The target was lipid-A-disaccharide synthase from Bacillota.

Its sequence: MKKVSILLVGGIRDEKAAKIIQNLKSGLSQREINADVQFVNTYKTQDLSIFEDKMDMVVTAGTAAIQTKLPVIQGLCLLYPWMGMDKLYQDIEKNIK

The starting minibinder: QSLNGRLQDFLKASVEKLESQGKTPIEIGEIVKERVKVLIPLAKRGVIRSGGSKEMKDLLKTLKQRKKELIQFIKEEEAEANN

Computed backbone of the complex, before any changes:
Amino acid sequence: MKKVSILLVGGIRDEKAAKIIQNLKSGLSQREINADVQFVNTYKTQDLSIFEDKMDMVVTAGTAAIQTKLPVIQGLCLLYPWMGMDKLYQDIEKNIK
Amino acid sequence: QSLNGRLQDFLKASVEKLESQGKTPIEIGEIVKERVKVLIPLAKRGVIRSGGSKEMKDLLKTLKQRKKELIQFIKEEEAEANN
């Protein structure tokens, strides 16, 4: 089982982020990926540099522009899961080392 | 490209366009729900016209599932807006 660390970034409430994290981890686990996901609320934190040595990639929950040297994956479907999640999972897989 | 793949592309494009127009998640959910509702009778006719093809039956099943998910999504977004 592959391991990945994901920084989830968005302007969403912590309660919504927790639900998104559980769904994301569950979907990735079905693809044999063990994800460690940490949420950063863009209304509270603007500087992501402290995470850049710890995390493999950023996934956005929304359309926010993110300044980071980590790979950035757009995760609009995290807010609208009925539109389909497969592309997000594929994008995450491509960015695992 | 499969019909389910085309549906996924359609749903993604719909969300992206509606987001660019400044629609809220509830508005997006309601608009897309109505579009899916229009597609369901079309898919039912497609099943009949294709002699019950698996691809058309799968599309219909997926559309019905997406409608259920959209109804639940709207309920959840409304509940969050009220808290």
């Amino acid at each position: 089982m592959k391991k990945v660390s994901i920084l989830l970034v968005g302007g969403i409430r912590d309660e919504k982020a927790a639900k998104i994290i559980q769904n994301l981890k569950s979907g990735l686990s079905q693809r044999e990926i063990n994800a460690d996901v940490q949420f950063v609320n863009t209304y509270k934190t603007q500087d992501l540099s402290i995470f850049e040595d710890k995390m493999d990639m950023v996934v956005t929950a929304g359309t926010a522009a993110i300044q980071t040297k980590l790979p950035v994956i757009q995760g609009l479907c995290l807010l609208y899961p009925w539109m389909g999640m497969d592309k997000l999972y594929q994008d995450i897989e491509k960015n695992i080392k | 490209q499969s019909l389910n793949g085309r549906l996924q592309d359609f749903l993604k494009a719909s969300v992206e366009k509606l987001e660019s127009q400044g629609k809220t998640p509830i508005e997006i959910g309601e608009i897309v729900k109505e579009r899916v509702k229009v597609l369901i009778p079309l898919a039912k006719r497609g099943v009949i016209r294709s002699g019950g093809s698996k691809e058309m039956k799968d599309l219909l099943k997926t559309l019905k599932q997406r409608k259920k998910e959209l109804i639940q999504f709207i309920k959840e977004e409304e509940a969050e807006a009220n808290n």

Every structure and every effect on binding described here was computed rather than measured.

Predicted binding to the target after V32I, a substitution in the binder's second helix: unchanged, tentatively. The valine had rested against W82 of the target, and isoleucine did the same. There seemed to be room for one more carbon beside that tryptophan, but no reward for it. The starting sequence remained the parent, meaning the best design so far, on which the next was built and against which it was judged.

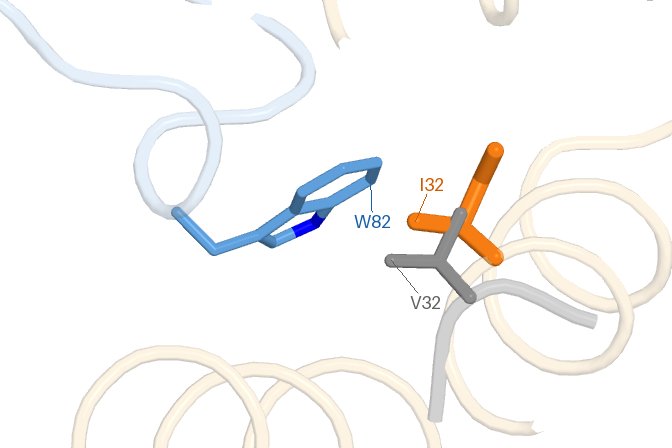
V32I beside target W82, with the old side chain in gray, the new one in orange and the target in blue. In every panel, a dashed line is a polar contact in that particular model; some don't hold up in repeat predictions, and the text doesn't count them.

The E80F design was predicted to leave this binder about as able to bind the target. In the third helix, the glutamate had formed a salt bridge with target K16. Phenylalanine instead lay against the target's E15 and K16, and its backbone hydrogen-bonded to target R13. Elsewhere, binder V15 lost touch with target M83, and binder E19 with target L76. Gains and losses may have cancelled, and the parent stayed.

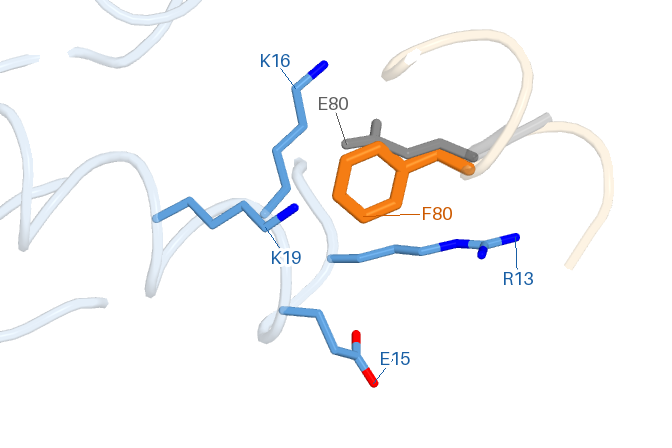
E80F with target residues R13, E15, K16 and K19.

Let's talk about V32L. It was predicted to hurt binding to the target, and was dropped. Leucine still met target W82, and the binder's L11 and E69 now reached that ring too, although binder E19 left target L76. Those contacts did not readily explain the decline. Since isoleucine had been tolerated, one inference is that this position suited a side chain branched close to the backbone, as valine and isoleucine are and leucine is not.

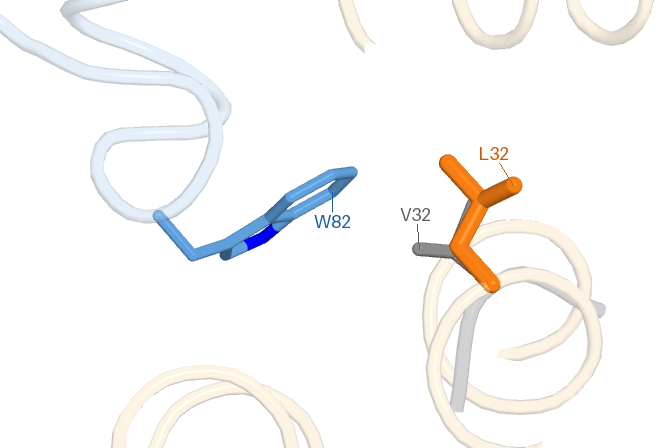
V32L next to the target's W82.

Computed binding after E77D, in the third helix: about the same. The glutamate had made a salt bridge with target K16, whereas the shorter aspartate found no lasting partner, and binder E80 lost its bridge to that lysine as well. Among other shifts, binder R66 picked up target M83. These charge pairs apparently contributed little, as is common where water competes for them. The parent kept E77.

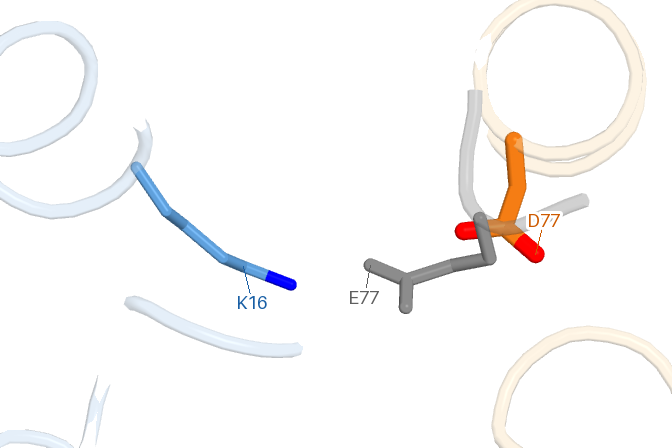
E77D and target K16.

The P25A design was expected to bind the target about as well as the parent. Proline, in the second helix, had leaned on target Y80, which alanine only grazed. Other contacts came and went, with binder E16 reaching target L76 as binder E19 left it. The proline's contact looked dispensable, but the substitution offered no advantage and was not kept.

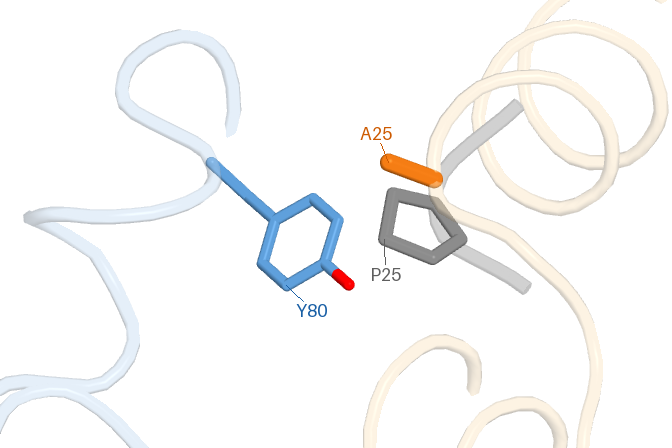
P25A shown with target Y80.

Let's turn to I28V, also in the second helix. It made no real difference to predicted binding. Isoleucine had touched the target's Y80 and W82, and valine, one carbon smaller, still touched both. A branched hydrophobic side chain of either size seemed sufficient for these aromatic rings, and I28 stayed.

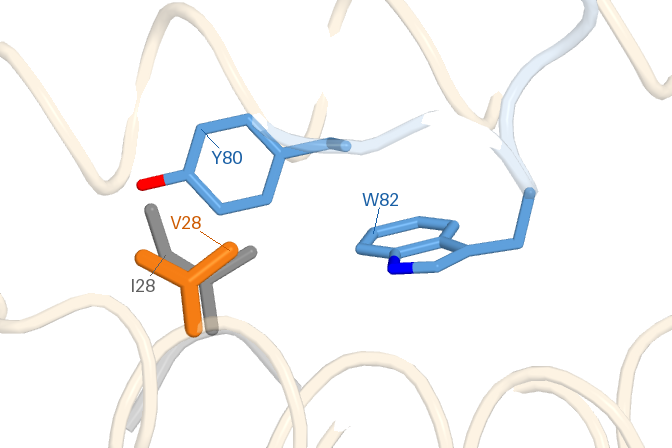
I28V with the target's Y80 and W82.

Modelled binding to the target after E19Y: essentially unchanged. This first-helix glutamate had lain against target L76 and Y80 and hydrogen-bonded to the latter. Tyrosine kept those neighbours and added target G62, but gave up the hydrogen bond. Broader contact may simply have paid for the lost polar interaction, and the parent was retained.

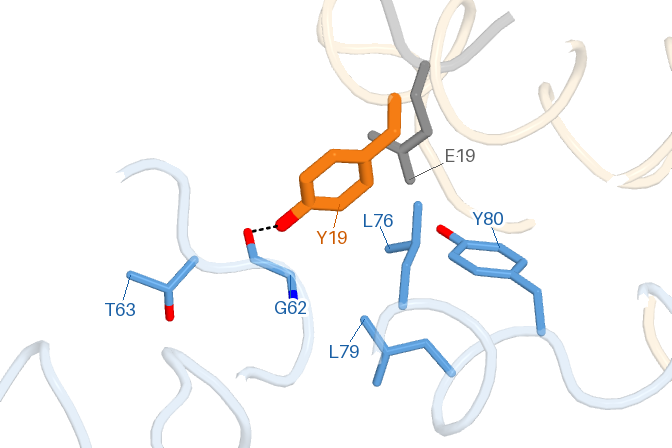
E19Y among target residues G62, T63, L76, L79 and Y80.

The E76R design was predicted to leave the binder much as able to bind as before. Neither glutamate nor arginine at this third-helix position held a steady contact with the target, which probably explains why reversing the charge mattered so little. The substitution was not carried forward.

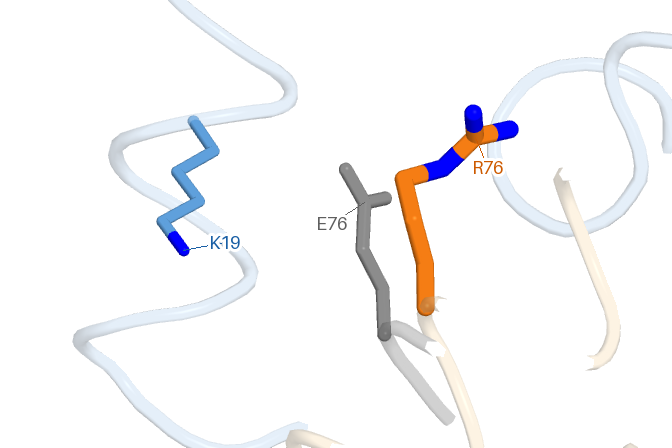
E76R, with target K19 also drawn.

Let's look at K12M, in the first helix. It did not appreciably change computed binding. Methionine lay against target M83, just as lysine had. Nearby, binder E16 gained a hydrogen bond to target Q74, while binder E19 slipped off target L76. Removing the charge without extending this side chain's contacts seemed to achieve little, and the parent stood.

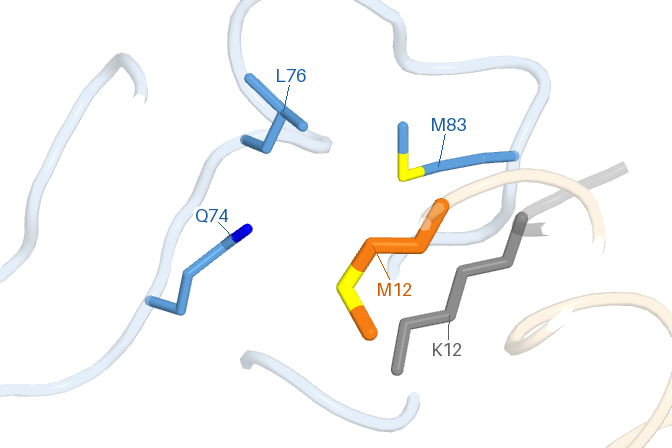
K12M with target Q74, L76 and M83.

Predicted binding after L70A: greatly reduced. Leucine had pressed on target W82 from the third helix. Alanine still touched the ring, but a methyl group offers far less surface with which to bury a tryptophan, and that was the likely cost. Binder Q8 gained hydrogen bonds to the target backbone at W82 and M83, and binder F73 reached target P81, yet these additions did not rescue the design. The leucine stayed.

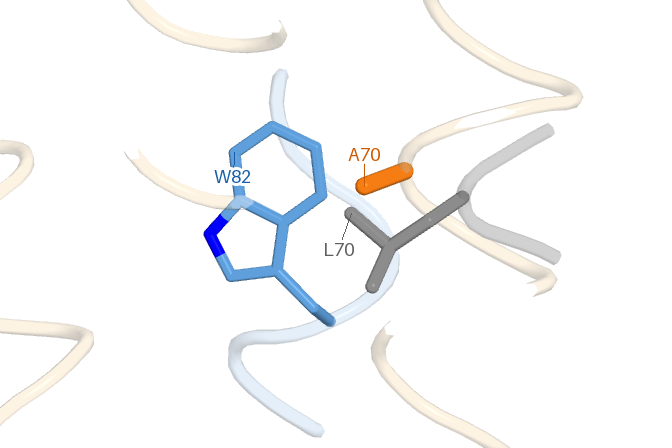
L70A beside the target's W82.

The K12F design was predicted to leave this binder better able to bind the target. Where lysine had met only target M83, phenylalanine spread across the target's Q74, L76 and M83. Binder E69 also gained target W82 and binder E19 lost target L76, but those shifts had appeared in designs that did not improve. Since methionine here had made no difference, the benefit plausibly came from a broad, rigid ring covering this largely nonpolar patch. This design became the parent.

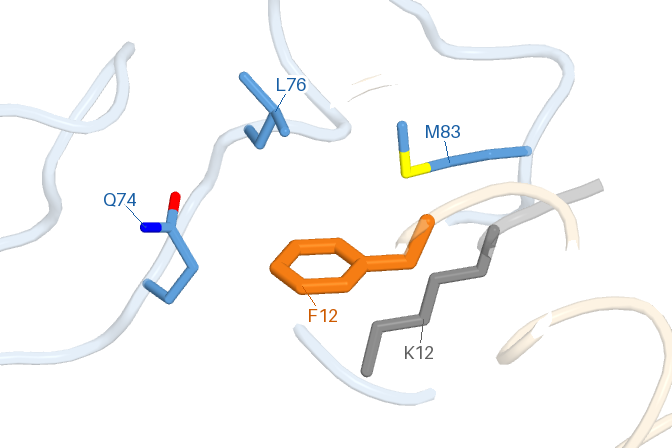
K12F with target Q74, L76 and M83.

Let's talk about L70F. It hurt modelled binding relative to the new parent, and was set aside. Phenylalanine contacted target W82 as leucine had, so the contacts alone gave no explanation. With both a smaller and a larger side chain faring worse, the reasonable inference was that position 70 depended on leucine's particular size and shape.

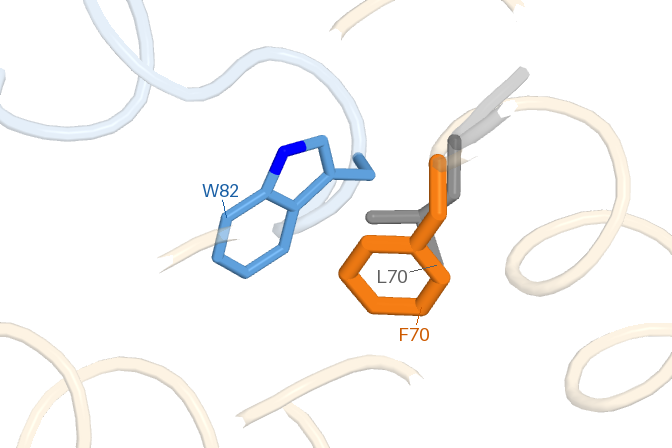
L70F and the target's W82.

Expected binding to the target after P25M: about the same. In this parent the proline only brushed target Y80, whereas methionine stretched to the target's K16, L79 and Y80. The cost of ordering a flexible side chain may have offset the added contact. Taken with the alanine result, however, position 25 simply seemed to have little influence, and the proline remained.

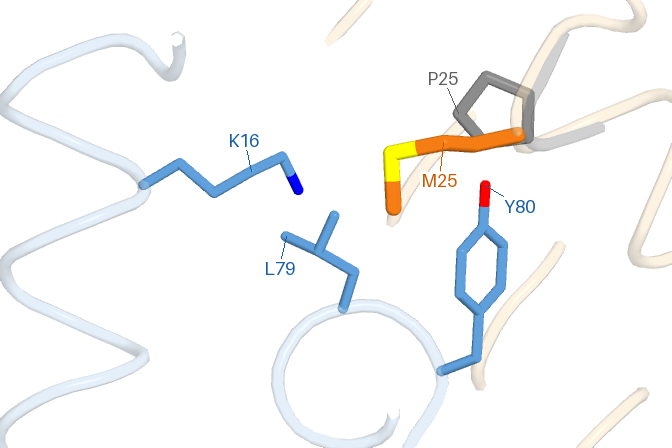
P25M with target residues K16, L79 and Y80.

The Q8D design was computed to leave the binder less able to bind the target. The parent's glutamine, in the first helix, had skimmed the target's M83, G84 and K87. Aspartate kept only a faint contact with target M83 and formed no salt bridge with target K87. It may have been too short to reach the lysine, leaving a charge beside a nonpolar methionine. It was not adopted.

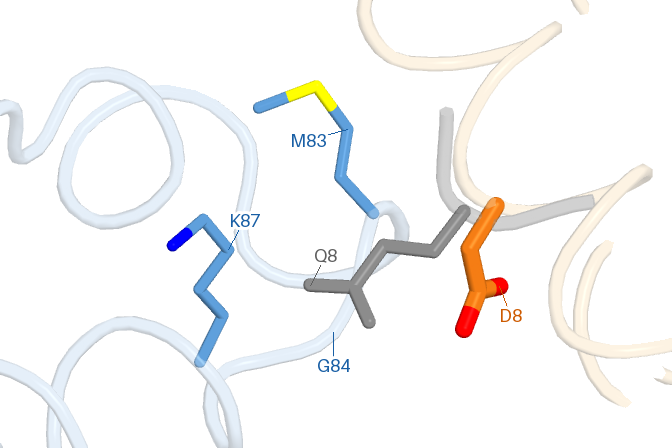
Q8D with target M83, G84 and K87.

Let's consider D58N. It left predicted binding much as it was. Neither the aspartate nor the asparagine, in the third helix, made any persistent contact with the target, so the lost charge presumably had no partner there to affect. The parent still carried K12F alone.

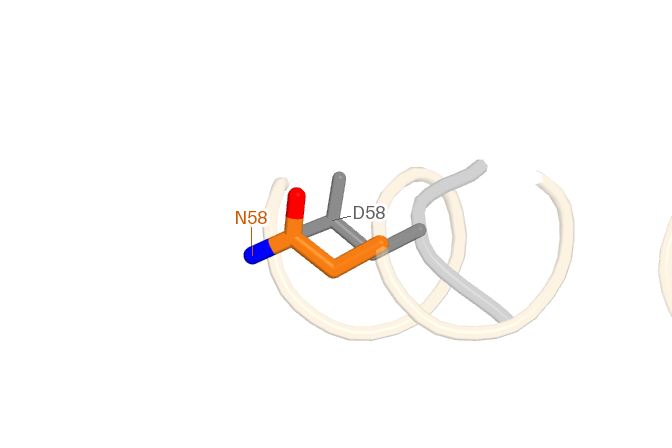
D58N, with no target residue near enough to be drawn.

Predicted binding to the target after E16L: improved. The glutamate, one helical turn from F12 in the binder, had made only glancing contact with target T63 and L76. Leucine settled against target L76, and binder L11 gained contact with target W82. A hydrophobic side chain probably suited the target's leucine better than a carboxylate had, extending the nonpolar surface beside binder F12. E16L joined K12F in the parent.

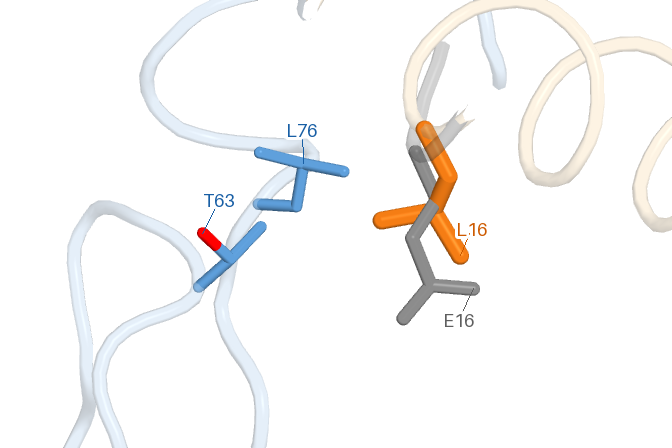
E16L with the target's T63 and L76.

The Q8Y design was expected to leave this binder better able to bind the target. In place of glutamine's light touch, tyrosine lay against the target's M83 and K87, and binder R66 also came into contact with target M83. An aromatic ring can pack well on both a methionine and the hydrocarbon stem of a lysine. Together with the aspartate result, this suggested that position 8 rewarded reach and nonpolar surface. The substitution was kept.

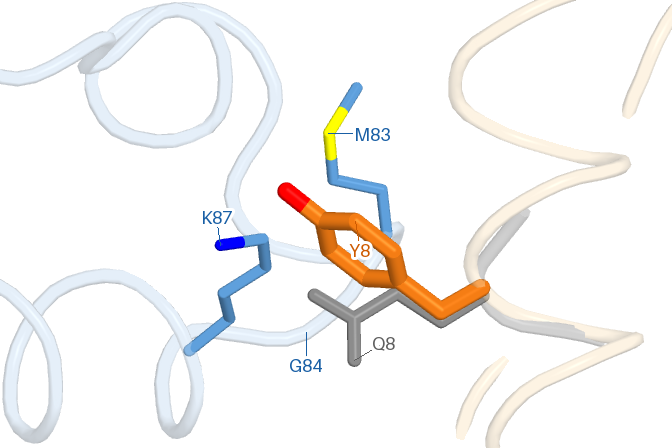
Q8Y with target M83, G84 and K87.

That made Q8Y/K12F/E16L the best design of the series. It ranked far above the start in predicted binding, and its interface was modelled with confidence.

Its sequence: QSLNGRLYDFLFASVLKLESQGKTPIEIGEIVKERVKVLIPLAKRGVIRSGGSKEMKDLLKTLKQRKKELIQFIKEEEAEANN

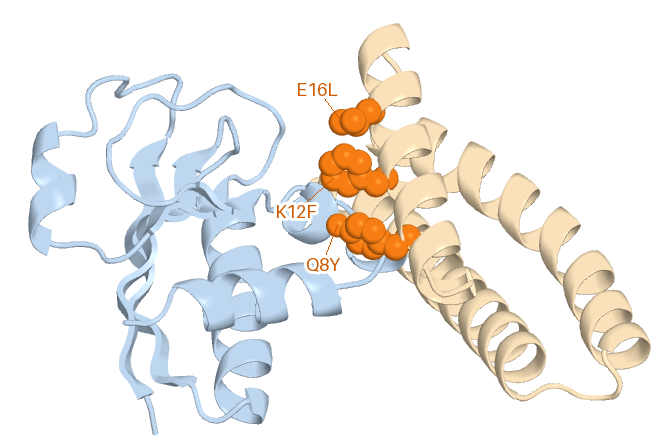
The whole complex of the Q8Y/K12F/E16L design, with the target in pale blue, the binder in pale orange and the substituted side chains as orange spheres.

So what did this target want from a binder? The predictions favored, first, a closely fitted, largely hydrophobic pocket around target W82. In the best design, the binder's L11, V15, I28, V32, L70 and F73 lined that pocket, with E69 alongside and R66 hydrogen-bonding to the tryptophan's backbone. Leucine was the best residue tried at binder position 70, while either valine or isoleucine served at 28 and 32. Next door, target Y80 was held by the binder's V15, I28 and F73 and by a hydrogen bond from E19, although tyrosine at position 19 did about as well.

Second, the predictions favored large, mostly nonpolar side chains along the binder's first helix: tyrosine at 8 against target M83 and K87, phenylalanine at 12 across target Q74, L76 and M83, and leucine at 16 against target L76. By comparison, the binder's E77 and E80, which paired with target K16 and, for E80, also K19, each tolerated the replacement tried, and nothing was gained at binder positions 25, 58 or 76.

What the predictions disfavored was aspartate at binder position 8, leucine at 32, phenylalanine at 70 and, above all, cutting L70 back to alanine beside the target's tryptophan.